Side-chain edits in a minibinder against a bacterial STAS/SEC14 domain-containing protein

Target, a bacterial STAS/SEC14 domain-containing protein: MGETPRIGAPPAGVGLQFDVSLWPLSLMTMPPVLTAADIEYMQECYELVFAAPVRHALIVDTTTLDGVPDATKRRQMKAFEDSRRLVIREKNIGSAIIIQSAVVRGAYTALRWISPQPAPNRAFPNLREAAAWCVQGIEEDGQIVPIAAYRLAGLGERSTTG

Starting minibinder, 86 residues: HPLTEEEREAERQIAKVKAILLRVLQSLQENPEGDEELDREIEADIEEAKAILRGLTLESVKADVARAWSIIKFIEGRLEGFRRRR

Predicted structure:
Amino acid sequence: MGETPRIGAPPAGVGLQFDVSLWPLSLMTMPPVLTAADIEYMQECYELVFAAPVRHALIVDTTTLDGVPDATKRRQMKAFEDSRRLVIREKNIGSAIIIQSAVVRGAYTALRWISPQPAPNRAFPNLREAAAWCVQGIEEDGQIVPIAAYRLAGLGERSTTG
Amino acid sequence: HPLTEEEREAERQIAKVKAILLRVLQSLQENPEGDEELDREIEADIEEAKAILRGLTLESVKADVARAWSIIKFIEGRLEGFRRRR
């Protein structure tokens, strides 16, 4: 298992959470309202995980958002992603986006085909399925996840007697 | 393996369809409740995309053409929903 990136606590006023406790599985949880400070923190966290020596998978939980970020914020996030295409291709095993609405998931899947991402990405209706897909990707990449990641994925419990 | 001239042209036409569909999907995302003017603009864009797709018959882009039609059907379903609400 590679060294876990050191992610600093979010600054005051930032509701976005970036959790690497299950490294190389990471989980980003969106706040109800995405602010400029949230986006700055998000980008700082991405830079730290991209600097890590091993590849990683990411879960992005959008179920907590109270709406669609405005066009300016969406363009800002897209511009960052575009500027980092090479490192994303190198470092990201895959990104799983949690979207409850089937209609919105359909739109996301269409956008993914139209504007291909540098790494595999896919929408899921819930955390369990998103985690399962990410854990499978990490294992296929030849890495090991913590036991807690298997629990998150609903892949059963490991015996503690062996 | 390098593409033929015909394959390169087909790929350019697919890219054109993708650009149209991207613009449409972004517009729908930004305006989830829609309006009559937006609906007309989207319908015109969809007809342009359809015209391009009808001319694409090479096997090398057949999967892309099928995928583009599937996305168009998704978009048309969204527009039908807006019309029923008016």

The site is a mostly hydrophobic helical stretch of the target, from Val103 to Ile114, with target Val68 and Arg74 nearby. The binder meets it with helices 1 and 3. All structures and outcomes are computed rather than measured, and each effect comes from comparing predicted interfaces. Each mutant is made from and judged against the current lead, initially the starting design.

(1) D64E/A68E changes two helix 3 residues that rest against target Trp113. By the model, the mutant is much less likely to bind. It has no reliable placement on the target, perhaps because a charged glutamate at binder position 68 suits this nonpolar patch poorly, though neither edit is tested alone.

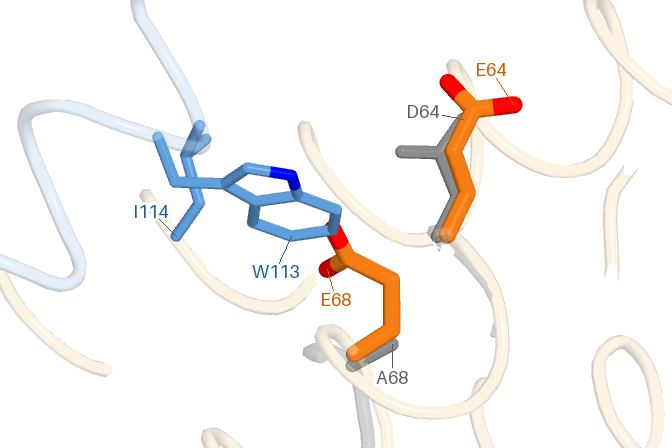
D64E/A68E laid onto the lead's pose near target Trp113 and Ile114, with old side chains gray, new ones orange and target residues blue. Only one of the repeated predictions is pictured each time, with dashes for its possible hydrogen bonds; the text follows the consensus of the predictions, so the two can differ.

(2) L22Y replaces a helix 1 leucine that touches target Ile114. Predicted binding is about as likely as before, and the lead is unchanged. The tyrosine reaches target Leu111 as well as Ile114, but binder Gln29 leaves target Val68 and binder Ala68 leaves target Trp113, which may cancel the gain.

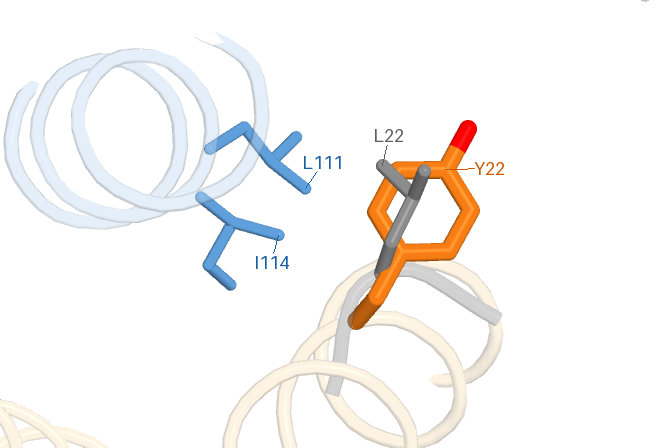
L22Y with target Leu111 and Ile114.

(3) K18L replaces the helix 1 lysine lying against target Trp113 and Ile114. The model finds this mutant much less likely to bind and cannot place it with confidence. Lysine's long, flexible chain may cover these residues while keeping its charge in water, which leucine cannot imitate.

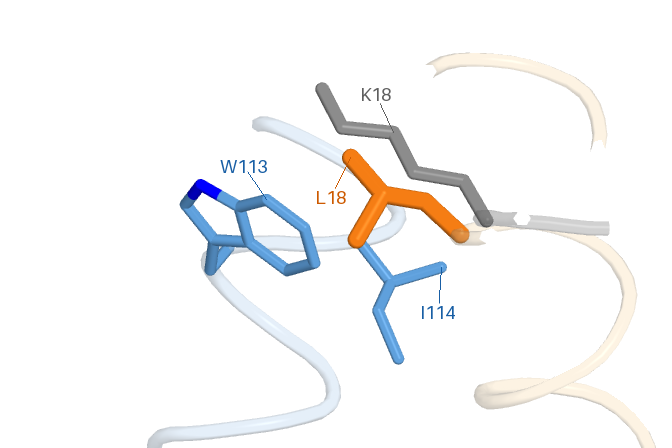
K18L laid onto the lead's pose beside target Trp113 and Ile114.

(4) L21I/R67L alters a helix 1 leucine that grazes target Ile114 and a helix 3 arginine that contacts target Trp113. Binding is less likely by the model, and no dependable pose emerges. Arginine often lies well along an indole ring, so losing that pairing is one possible cause.

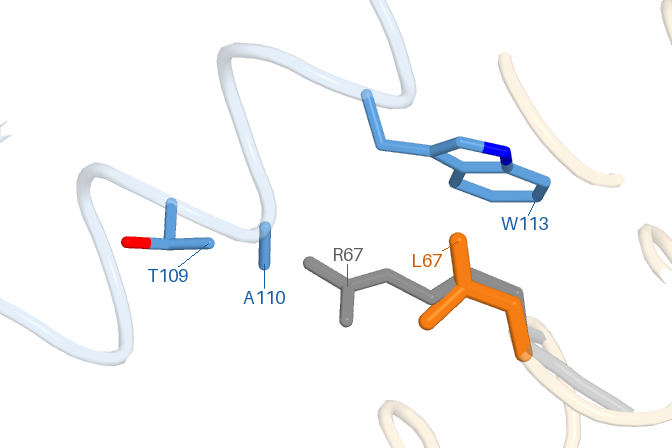
R67L laid onto the lead's pose near target Thr109, Ala110 and Trp113.

(5) L22V/L25V/R67P edits binder Leu22, against target Ile114; binder Leu25, against target Ala110 and Leu111; and binder Arg67, against target Trp113. The mutant is predicted to be much less likely to bind, with no settled pose. Valines shorten the hydrophobic reach and proline disrupts helices, and either could contribute.

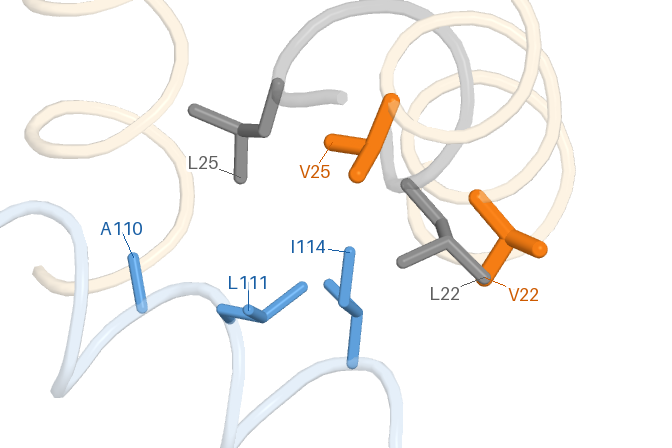
L22V and L25V with target Ala110, Leu111 and Ile114.

(6) L22M/Q29D/D64H replaces residues touching target Ile114, Val68 and Trp113, respectively. By the model, it is less likely to bind. Its placement is uncertain, so contacts cannot show which edit is responsible.

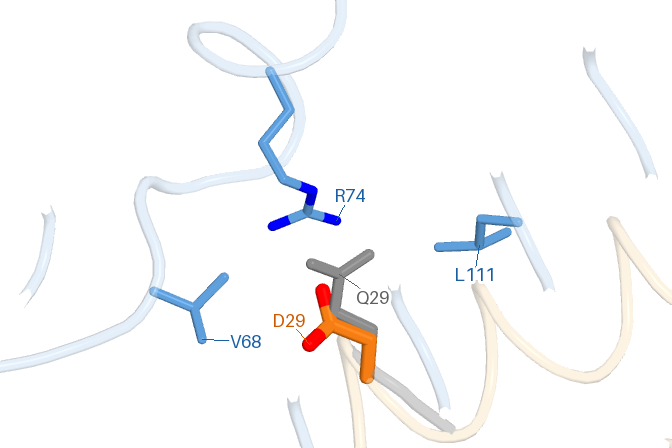
Q29D laid onto the lead's pose near target Val68, Arg74 and Leu111.

(7) K18M/F74L changes the lysine beside target Trp113 and Ile114, and the helix 3 phenylalanine covering target Val103, Gly106 and Ala107. Binding becomes much less likely in the model, which finds no convincing pose. Leucine may cover the flat glycine–alanine surface less well than a ring, although losing the lysine could suffice, as in mutant 3.

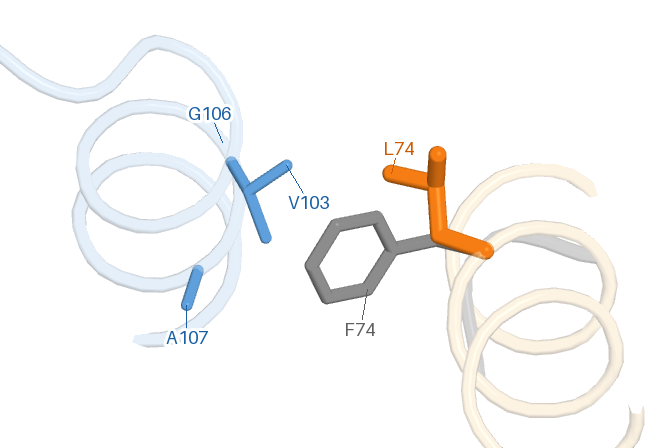
F74L laid onto the lead's pose over target Val103, Gly106 and Ala107.

(8) A68G removes the methyl group that meets target Trp113. This mutant is less likely to bind, by the model, and lacks a reliable pose. Glycine probably costs both packing and stability in helix 3.

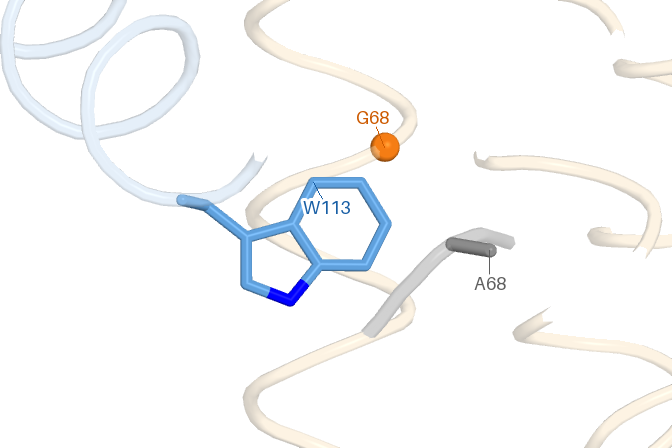
A68G beside target Trp113.

(9) Q26Y/A68Y/I71V changes a helix 1 glutamine with no steady target contact, the alanine against target Trp113, and a helix 3 isoleucine against target Ala110 and Trp113. The model rates the mutant more likely to bind, and it becomes the current lead. In a shifted pose, binder Tyr26 meets target Arg74 and Leu111, while binder Tyr68 and Val71 meet target Ile114. Binder Leu21, Leu25 and Gln29 gain target Ile114, Ala107 and Val104, respectively; binder Lys18 and Asp64 lose target Trp113, and binder Phe74 loses target Val103. Broader hydrophobic coverage may explain the gain, but no single edit can be credited.

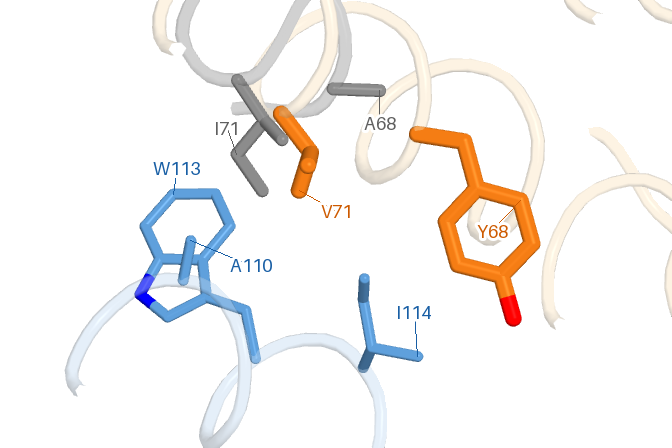
A68Y and I71V with target Ala110, Trp113 and Ile114.

(10) R78V replaces a helix 3 arginine that now only brushes target Val103. By the model, the mutant is much more likely to bind, and the edit is carried forward. The new valine packs against target Val103, and binder Val71 gains target Ala110. A compact nonpolar side chain probably suits this hydrophobic spot better than a long, charged one.

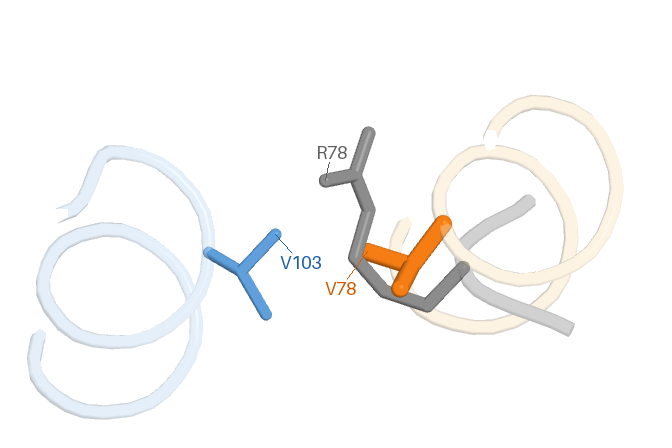
R78V beside target Val103.

(11) K18V/F74N edits the lysine now touching target Ile114 and the ring over target Gly106 and Ala107. Predicted binding is much less likely, and the pose is unresolved. As in mutant 7, the lysine and the ring disappear together, so either loss may be the cause.

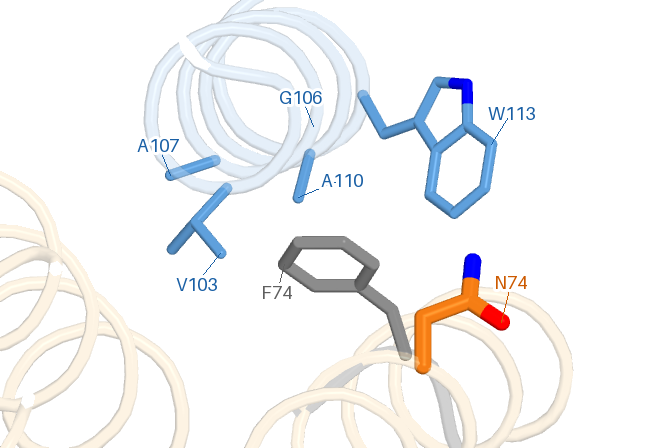
F74N laid onto the lead's pose near target Val103, Gly106, Ala107, Ala110 and Trp113.

(12) S70T adds a methyl group to a helix 3 serine that contacts target Trp113. The mutant is about as likely to bind, by the model, and is not kept. Threonine holds the same contact while binder Val71 loses its own with target Trp113, suggesting no net gain in packing.

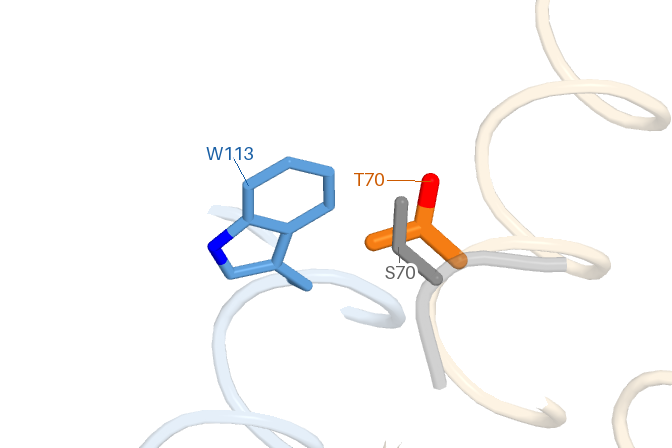
S70T beside target Trp113.

(13) Q29R/R67W replaces the glutamine against target Val104 and Ala107, and the arginine that lies on target Trp113 and hydrogen-bonds to its backbone. The model makes binding much less likely. The binder adopts a different pose, with its Arg29 bonding to the backbone of target Ile114. Binder Trp67 hydrogen-bonds to target Thr109 and also touches target Trp113 and Arg122. These contacts apparently fail to make up for the earlier arrangement.

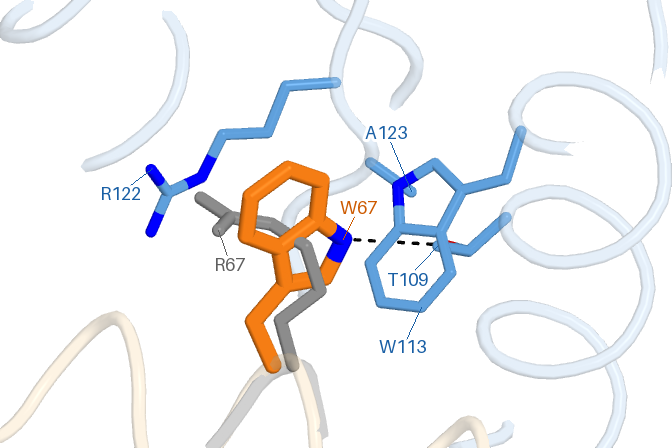
R67W, with the lead laid onto the new pose, near target Thr109, Trp113, Arg122 and Ala123.

(14) L25Y/V71W enlarges two central residues: the leucine on target Ala107, Ala110 and Leu111, and the valine on target Ala110, Trp113 and Ile114. The result is much less likely to bind, by the model, with no trustworthy pose. Large rings probably do not fit where the helices approach so closely.

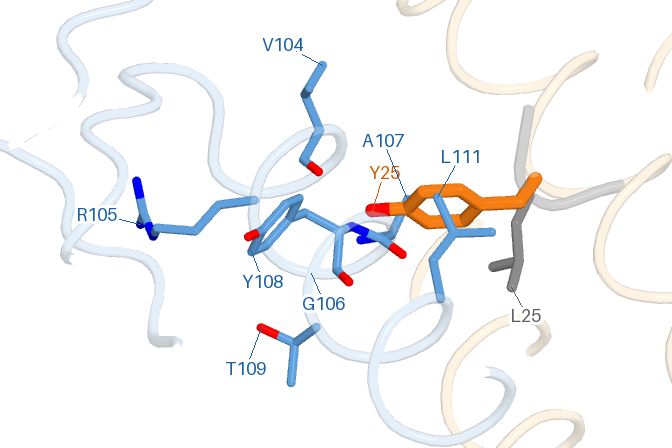
L25Y laid onto the lead's pose near target Val104, Ala107, Tyr108 and Leu111.

(15) L25V/E30F/Y68T changes that same leucine, a helix 1 glutamate touching target Val68, and the tyrosine on target Ile114. Binding is less likely in the model. The pose shifts: binder Val25 meets target Ala107 and Tyr108, binder Phe30 lies along target Leu65 to Val68, and binder Thr68 keeps target Ile114. Binder Lys18, Leu21 and Leu22 gain contacts, but binder Leu22, Tyr26 and Gln29 lose target Ile114, Leu111 and Val104, respectively. The disturbed central packing may outweigh the additions.

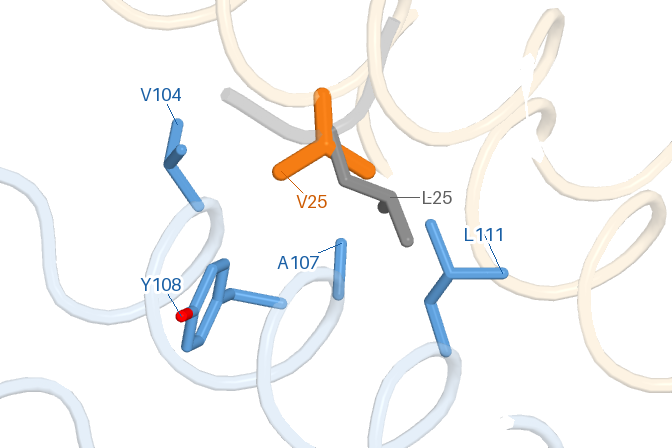
L25V, with the lead laid onto the new pose, near target Val104, Ala107, Tyr108 and Leu111.

(16) L22Q/F74Y edits the leucine on target Ile114 and the phenylalanine on target Gly106 and Ala107. By the model, this mutant is more likely to bind, and it becomes the current lead. Binder Gln22 touches target Leu111 and Ile114 and hydrogen-bonds to target Ser115. Binder Tyr74 keeps the ring contacts and bonds to the backbone of target Val103 and Ala107, while binder Gln29 gains a bond to the backbone of target Val104. Adding hydrogen bonds without giving up packing probably helps, though the two edits are not separated.

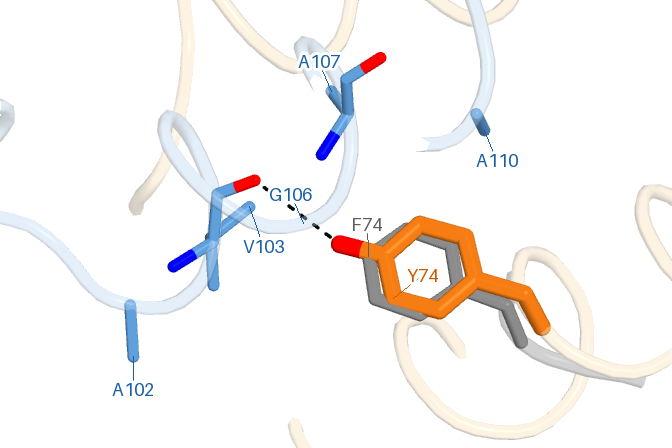
F74Y with target Ala102, Val103, Gly106, Ala107 and Ala110.

The best design overall is mutant 16, which carries L22Q/Q26Y/A68Y/I71V/F74Y/R78V and is predicted to be much more likely to bind than the start.

Final sequence: HPLTEEEREAERQIAKVKAILQRVLYSLQENPEGDEELDREIEADIEEAKAILRGLTLESVKADVARYWSVIKYIEGVLEGFRRRR

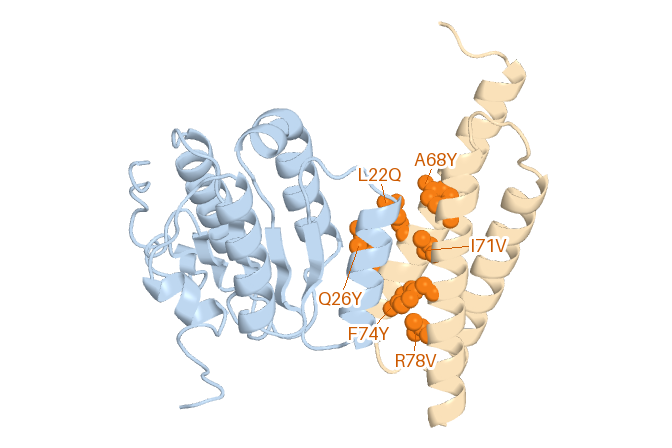
The final complex, with the target pale blue, the binder pale orange and side chains that differ from the start as orange spheres.

Against this target, the predictions favor a binder with moderately sized aliphatic side chains at the centre: Leu25 on target Ala107, Ala110 and Leu111, and Val71 on target Ala110 and Ile114. The clearest single preference is for valine over arginine at binder position 78, facing target Val103. Around these, the favored combinations place binder Tyr26 on target Arg74 and Leu111, binder Tyr68 on target Ile114, and binder Tyr74 over target Gly106 and Ala107. Binder Gln22, Gln29 and Tyr74 supply hydrogen bonds, and binder Glu30 forms a salt bridge with target Arg74. The predictions also favor keeping the long, basic binder residues Lys18 and Arg67 beside target Ile114 and Trp113. They disfavor leucine at binder position 18 and glycine at 68. On the evidence of combined edits only, they also disfavor large rings at 25 and 71, valine at 25, glutamate at 68, proline within helix 3, and loss of the ring at 74.